Designing a minibinder against ribosome-binding factor A

A phenylalanine on a loop, just ahead of a beta strand, marked this site on ribosome-binding factor A from Bacteroidota. A polar helix lay on one side, and the target's C-terminal helix and tail on the other. All complexes described here were modeled, and every binding outcome was a prediction drawn from them, with nothing measured.

Target sequence: MSIAVTCSPMTGSTRQQRVAKLIQKEMSDIFQRDRRGLLDNAFLSIAEVRVSPDLSVAKLYISMMLVKDKQALLAKINDHKKEFRKLLGDKVGKQLRIVPEIVFYVDEVEENAQKLDDIINNLNIPPTE

Starting binder, 63 residues in three helices: LDREIRRILRTYSERYGVRFSRRQVRRMVRAVKELMRRGPYDNPYYYGYLVFYRAVMRQRAAQ

Co-folded model of the target and the binder:
Amino acid sequence: MSIAVTCSPMTGSTRQQRVAKLIQKEMSDIFQRDRRGLLDNAFLSIAEVRVSPDLSVAKLYISMMLVKDKQALLAKINDHKKEFRKLLGDKVGKQLRIVPEIVFYVDEVEENAQKLDDIINNLNIPPTE
Amino acid sequence: LDREIRRILRTYSERYGVRFSRRQVRRMVRAVKELMRRGPYDNPYYYGYLVFYRAVMRQRAAQ
């Protein structure tokens, strides 16, 4: 079934796709476990990772909700990108010969979240129970 | 997978100070698993994030 989020596709070679999925999973865990407060305890998640063809750069697109100034938070997150790259390297260094440089962007594809809403709404999660 | 999804949701609950009943968490886990089946991502963190956000917004709207 083709969901509208297929417009944020797995592009590039199979190797790029595998590296992107690995980075998305491991960096998501790092974000979830951010005990140092590098993310200001913001309500955010990594929506997509795209890796350059030579595997040297990973672009991480961050979905942010309930954040008034997303660009200011993004700038702060990018100020810590070396710390995040080090944390990523600790988790994937045995799987990747070269740990890519990490760059963060705001996820501009709000439509993906809206189209996933149909799936979420159909699962009927009660609001107060 | 269920244990991983529950951990993700628990972390968000603790970080953002919003609590859900055991039944609500069960439904959120089910929602994340369905999104894993139907969606383009093989990653429960983003789906957990979306399900949690929608549950919070529904809870606030009910108040």

Each step made substitutions in the reference, the best binder up to that point.

1. Gln24Arg/Arg54Tyr replaced a helix 2 glutamine that hydrogen-bonded to the target's tail and a helix 3 arginine that formed a salt bridge with target Asp117. One would expect this variant to bind about as tightly as the reference, which was retained. Arg24 kept the backbone bonds to target Pro126 and Pro127, while Tyr54 lay against target Ile120 and Ile125, perhaps offsetting the lost salt bridge.

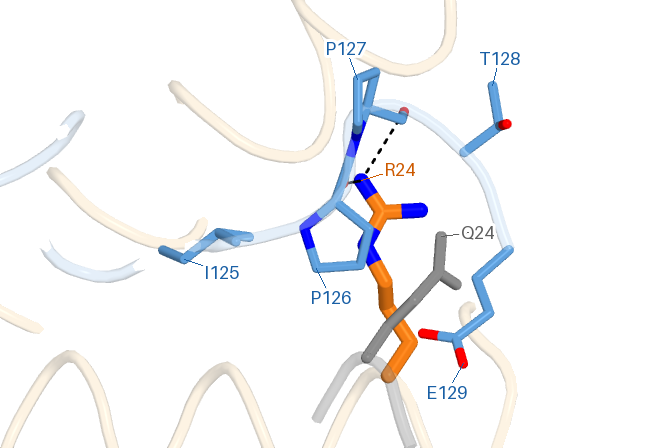
Gln24Arg beside target Ile125 to Glu129, with the old side chain gray, the new one orange and target residues blue. These views use one predicted model apiece and draw its polar contacts as dashes; some don't hold up in repeat predictions, and the text doesn't count them.

2. Gln24Leu/Phe52Tyr changed the same glutamine and a helix 3 ring that touched target Phe43. For predicted binding, the pair was neutral and was not kept. Leu24 traded hydrogen bonds for nonpolar contact with target Ile125 and Pro126, and Tyr52 still met Phe43, suggesting some tolerance at both positions.

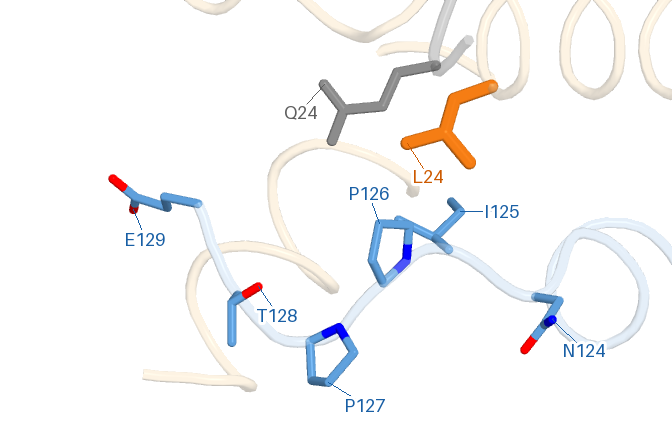
Gln24Leu with target Asn124 to Glu129.

3. Gln24Gly/Tyr45Ser/Tyr49Asp/Gln59Leu altered two glutamines near the target's tail and two helix 3 tyrosines. Tyr45 had rested on target Ser28, Asp29 and Gln32, while Tyr49 had spanned target Phe43 to Ser45 and hydrogen-bonded to Ser63 and Met65. Modeled binding dropped sharply, and the set was discarded. No reliable pose emerged; losing both rings was a plausible cause, though neither was tested alone.

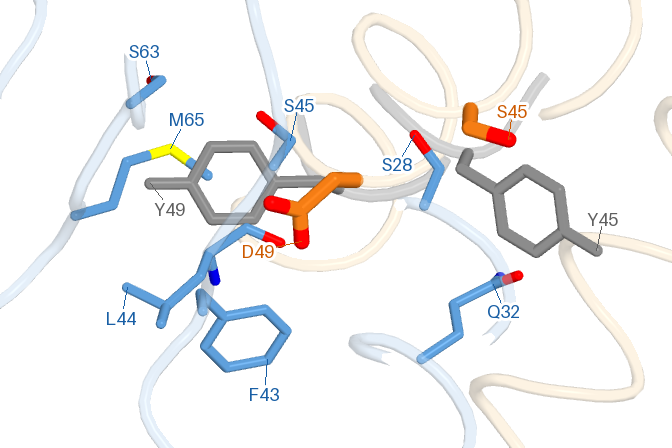
Tyr49Asp and Tyr45Ser with target Ser28, Gln32, Phe43, Ser63 and Met65.

4. Met28Trp/Leu35Val/Tyr45Arg/Gln59Trp changed Tyr45, the peripheral Gln59, and the helix 2 residues touching target Ile125 (Met28) and Ile119 and Ile120 (Leu35). Taken together, they appeared to disfavor predicted binding strongly and were dropped. The binder could not be placed with confidence, so crowding by tryptophan and loss of the tyrosine ring remained guesses.

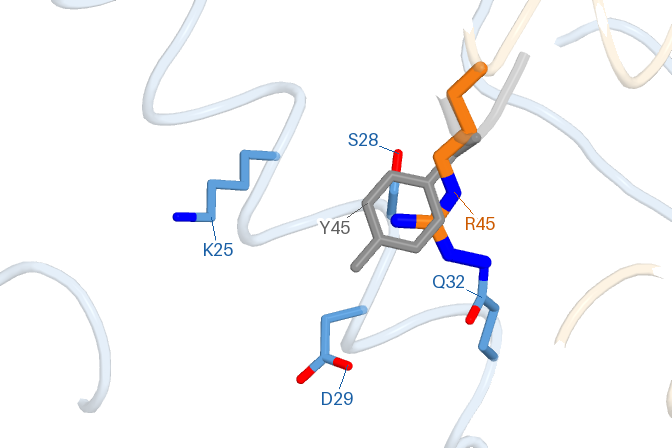
Tyr45Arg with target Lys25, Ser28, Asp29 and Gln32.

5. Arg7Asn/Asn43Gln replaced a helix 1 arginine close to the like-charged target Arg33 and a loop asparagine touching target Gln24. Predicted binding was preserved, and the reference stood. Asn7 found no lasting partner and Gln43 only grazed Gln24, so any relief from repulsion may have been small or canceled out.

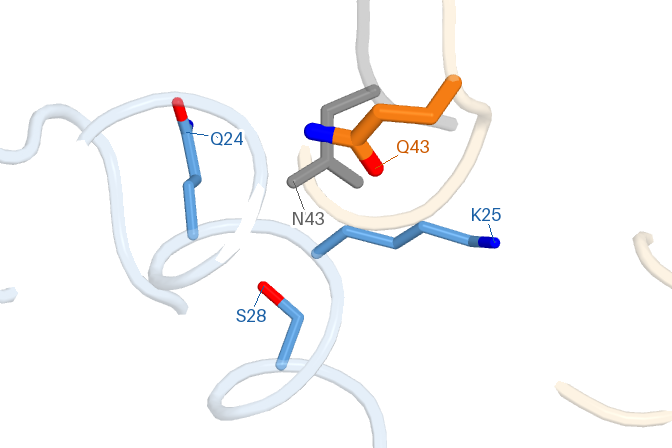
Asn43Gln with target Gln24, Lys25 and Ser28.

6. Thr11Tyr/Tyr12Arg/Gln24Arg/Arg54Tyr combined the step 1 pair with changes to two helix 1 residues that touched target Gln32, Tyr12 also reaching Phe43. The change helped predicted binding and became the reference. Tyr11 lay along target Gln32 and Arg33, hydrogen-bonding to the latter, and Arg12 bonded to the backbone of target Leu44. Since the other pair had been neutral, these helix 1 contacts were the likelier source of the gain.

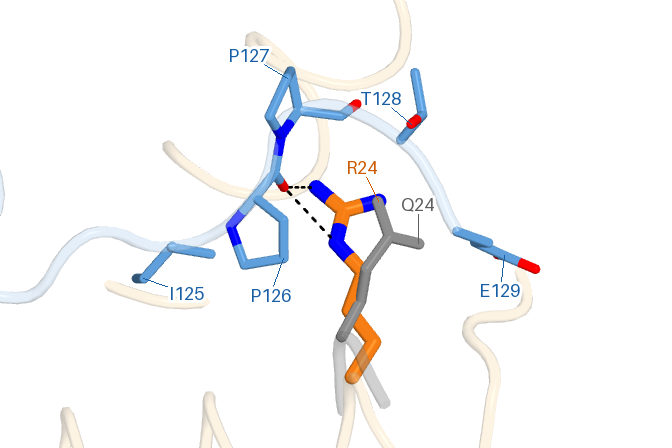
Gln24Arg with the target's tail, Ile125 to Glu129.

7. Tyr11Leu/Ala31Leu exchanged that tyrosine and a helix 2 alanine touching target Ile125. One would expect this variant to bind more weakly than the reference, and it was set aside. Leu11 only brushed target Asp29 and Gln32, and Leu31 hardly reached target Ile120. Leucine could not supply the hydrogen bond to Arg33, which may explain part of the loss.

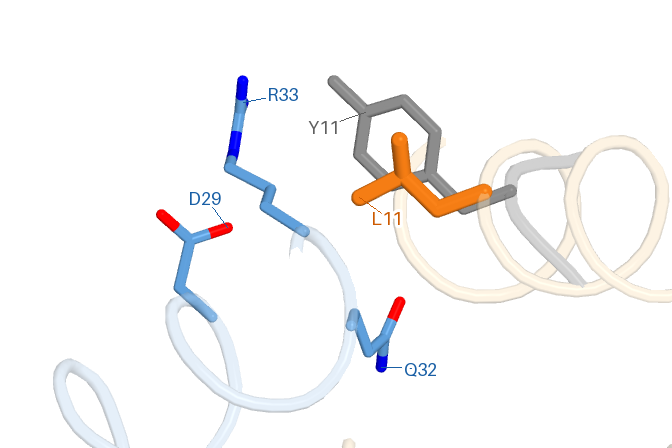
Tyr11Leu with target Asp29, Gln32 and Arg33.

8. Asp42Asn/Tyr46Arg/Tyr49Phe/Phe52Asn altered a loop aspartate paired with target Lys21 and three helix 3 rings. Tyr46 had touched target Ala47, Ser63 and Leu116, Tyr49 had bonded to Ser63 through Met65, and Phe52 had met Phe43. For predicted binding, the set was highly detrimental and was rejected. No dependable complex was obtained. Losing the charge, two rings or the Tyr49 hydroxyl could each have contributed.

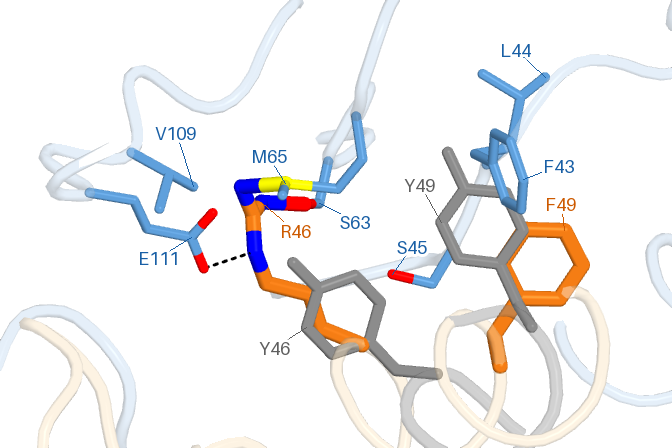
Tyr49Phe and Tyr46Arg with target Phe43, Ser45, Ser63, Met65 and Glu111.

9. Leu35Ala/Tyr41Arg changed the leucine against target Ile119 and Ile120 and a loop tyrosine against target Glu48. Modeled binding rose, and both were carried forward. Arg41 touched target Ala47 and formed a salt bridge with Asp107, a good match for this acidic patch. Ala35 made little contact, but binder Glu34 now met Ile119, so repacking may also have helped.

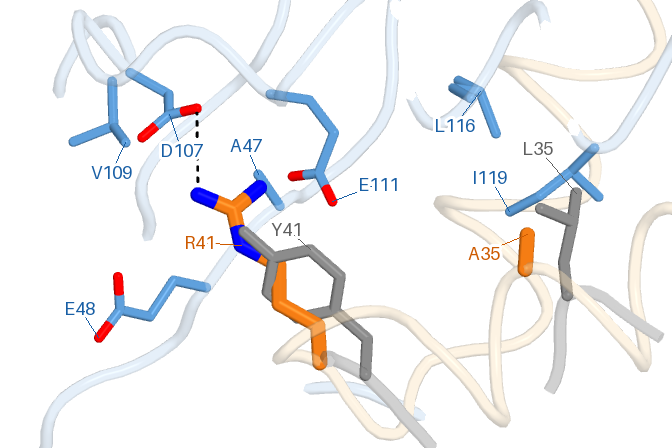
Tyr41Arg and Leu35Ala with target Ala47, Glu48, Asp107, Leu116 and Ile119.

10. Arg12Leu/Tyr54Arg replaced the arginine bonded to target Gln32 and Leu44 and the tyrosine lying on target Leu116 and Ile120. Together they appeared to disfavor predicted binding and were not adopted. The binder shifted: Arg54 regained its salt bridge to target Asp117, but Leu12 merely touched target Phe43, and Tyr11 lost hold of target Arg33. Weaker anchoring of helix 1 was the likely cost.

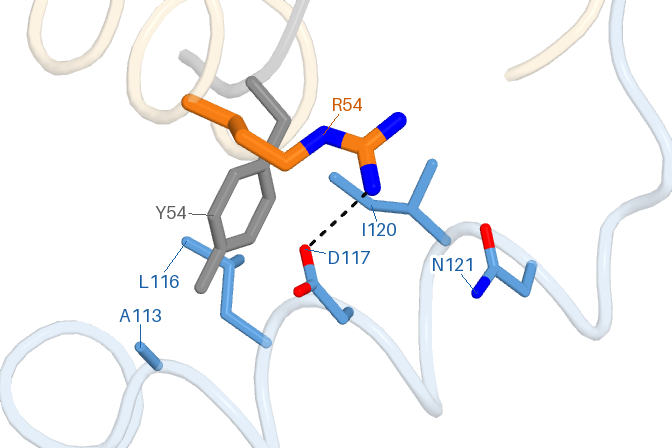
Tyr54Arg with target Leu116, Asp117, Ile120 and Asn121.

11. Arg27Ala/Tyr46Phe/Val51Phe/Tyr53Gln changed a helix 2 arginine bonded to the backbone of target Asn124, along with three helix 3 residues. Tyr46 had touched target Ala47 and Ser63, Val51 had grazed Ile120, and Tyr53 had covered Phe43, Met65 and Leu66. Predicted binding was severely impaired, and the reference stayed. With no trustworthy pose, uncovering the nonpolar patch under Tyr53 was only one candidate explanation.

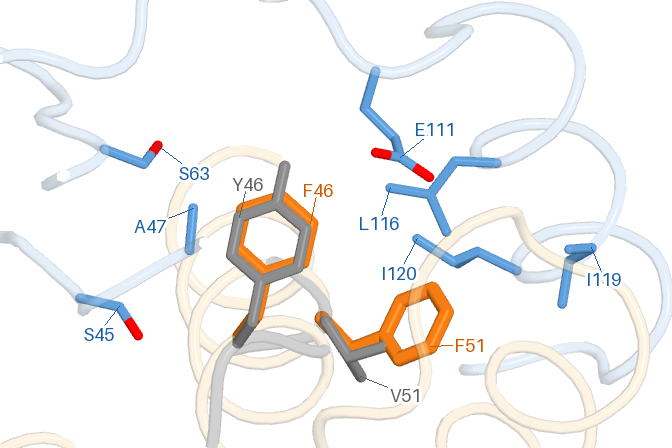
Tyr46Phe and Val51Phe laid onto the earlier design's pose, with target Ala47, Ser63, Leu116 and Ile120.

12. Arg23Leu/Arg27Gln/Asp42Leu/Tyr47Phe removed two arginines along the target's tail, the aspartate paired with target Lys21, and a helix 3 hydroxyl bonded to target Glu111. The change hurt predicted binding badly and was abandoned. The model settled on no convincing arrangement, possibly because so many polar partners disappeared at once.

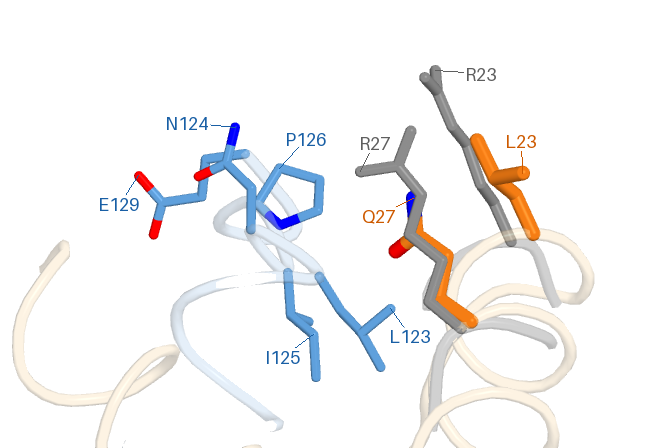
Arg27Gln and Arg23Leu with target Leu123 to Pro126 and Glu129.

13. Arg24Lys/Ala31Asn/Glu34Lys/Tyr45His altered the arginine bonded to the target's tail, two residues near target Ile119, and the tyrosine stretching from target Lys25 to Gln32. One would expect weaker binding than for the reference, which remained in place. Neither lysine held a contact, Asn31 grazed target Leu123, and His45 reached only Ser28 and Gln32. A looser grip on both tail and polar helix could account for the decline.

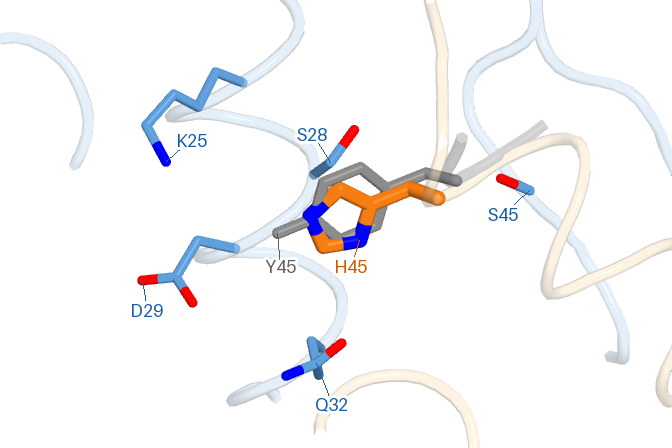
Tyr45His with target Lys25, Ser28, Asp29 and Gln32.

14. Arg7Glu/Met57Lys reversed the charge facing target Arg33 and replaced a helix 3 methionine with no steady partner. For predicted binding, the pair was beneficial and became the reference. Glu7 formed a salt bridge with Arg33, binder Glu4 gained one with target Lys25, and Lys57 stayed free. Alongside the neutral result in step 5, this suggested that attraction mattered more than simply removing repulsion.

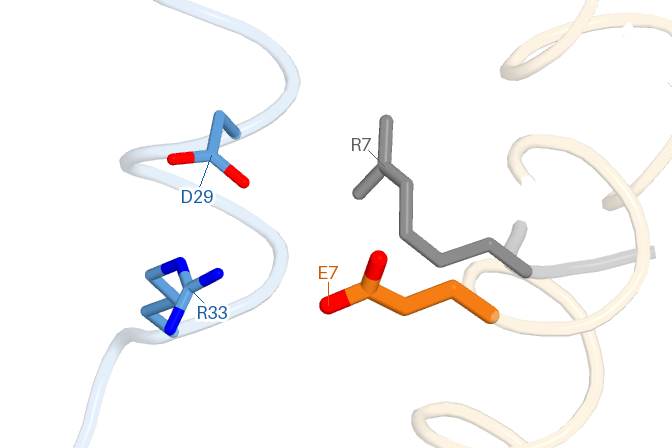
Arg7Glu with target Asp29 and Arg33.

15. Arg24Asp/Arg27Leu/Glu34Lys/Tyr45Trp changed Tyr45 on the target's polar helix and three helix 2 residues, which now grazed target Glu129, touched Pro126 and grazed Leu123, respectively. Modeled binding dropped, and the set was not kept. Asp24 and Leu27 skimmed the tail, while Lys34 met target Ile119. Trp45 lay on target Lys25 and Ser28, missing Asp29 and Gln32, and the Glu4 salt bridge vanished, hinting at a poorer fit along that helix.

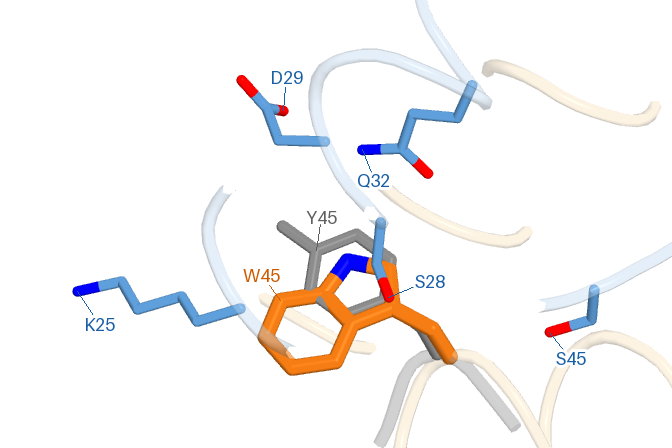
Tyr45Trp with target Lys25, Ser28, Asp29 and Gln32.

16. Glu7Asp/Arg15Ala/Tyr49Asn/Leu50Val shortened four side chains. Glu7 had paired with target Arg33, Arg15 in helix 1 had bonded to target Gln32, Asp34 and Asn41, Tyr49 had spanned the strands, and Leu50 had touched target Met65 and Leu116. Together they appeared to disfavor predicted binding strongly and were rejected. Val50 kept its partners, but Asp7 lost the salt bridge, Ala15 lost the hydrogen bonds and Asn49 touched only target Ser45, suggesting that reach mattered.

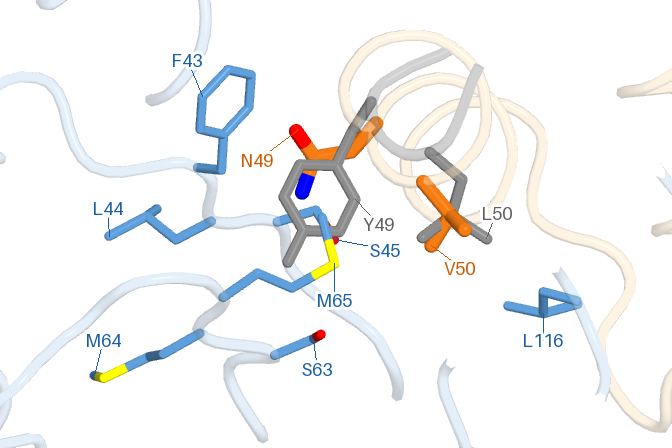
Tyr49Asn and Leu50Val with target Phe43, Ser45, Ser63, Met65 and Leu116.

17. Leu1Asp/Tyr16Met replaced the unengaged first residue and a helix 1 tyrosine that touched target Phe43 and bonded to the backbone of Ala42. Predicted binding was improved, and both were kept. Asp1 made no steady contact, Met16 stayed against Phe43, and binder Arg12 joined it there. Flexible methionine may have eased packing around the ring, but the contacts did not clearly explain the gain.

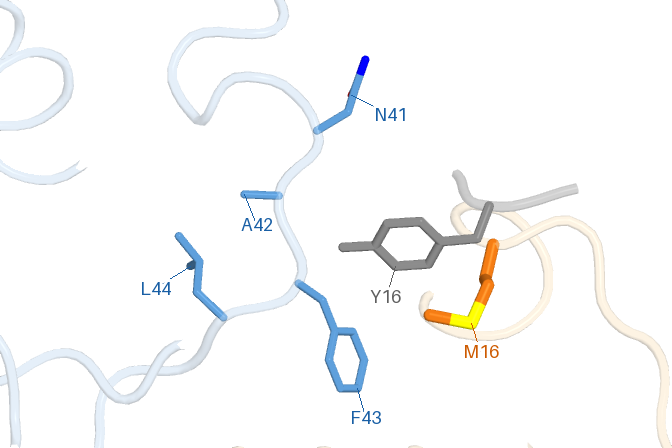
Tyr16Met with target Asn41, Ala42, Phe43 and Leu44.

The step 17 design was the best overall, combining the substitutions from steps 6, 9, 14 and 17. Its modeled interface was confident, and its predicted binding far exceeded that of the starting binder.

Final sequence: DDREIREILRYRSERMGVRFSRRRVRRMVRAVKEAMRRGPRDNPYYYGYLVFYYAVKRQRAAQ

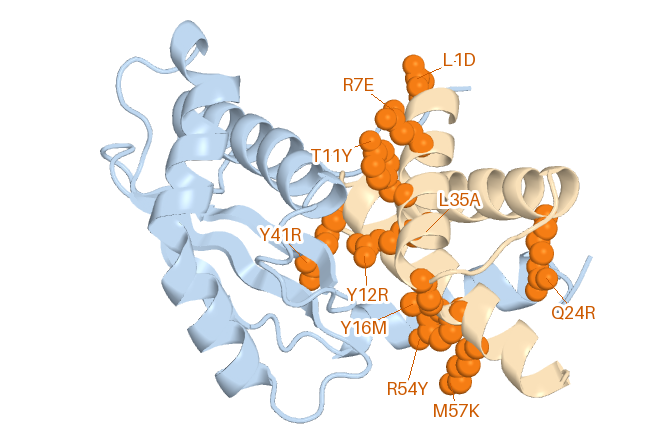
The final complex, with the target pale blue, the binder pale orange and side chains that differ from the start as orange spheres.

The predictions favored surrounding target Phe43 with large side chains, here binder Arg12, Met16, Tyr49, Phe52 and Tyr53, with Tyr49 also hydrogen-bonding to target Ser63 through Met65. Along the target's polar helix they favored tyrosines at binder positions 11 and 45, glutamates at 4 and 7 facing target Lys25 and Arg33, and long hydrogen-bond donors at 12 and 15. In the binder's loop, Arg41 suited the acidic patch near target Asp107, and Asp42 complemented target Lys21. The target's C-terminal helix accepted nonpolar contact from binder Leu50, Val51 and Tyr54, while arginines at 23, 24 and 27 lined its tail, though position 24 tolerated alternatives early on.

The predictions argued against replacing Tyr45 or Tyr49, putting leucine at 11 or 12, shortening Glu7 or Arg15, and neutralizing Asp42 or Arg27. Each of these was tried only alongside other substitutions, so their individual costs remained inferences.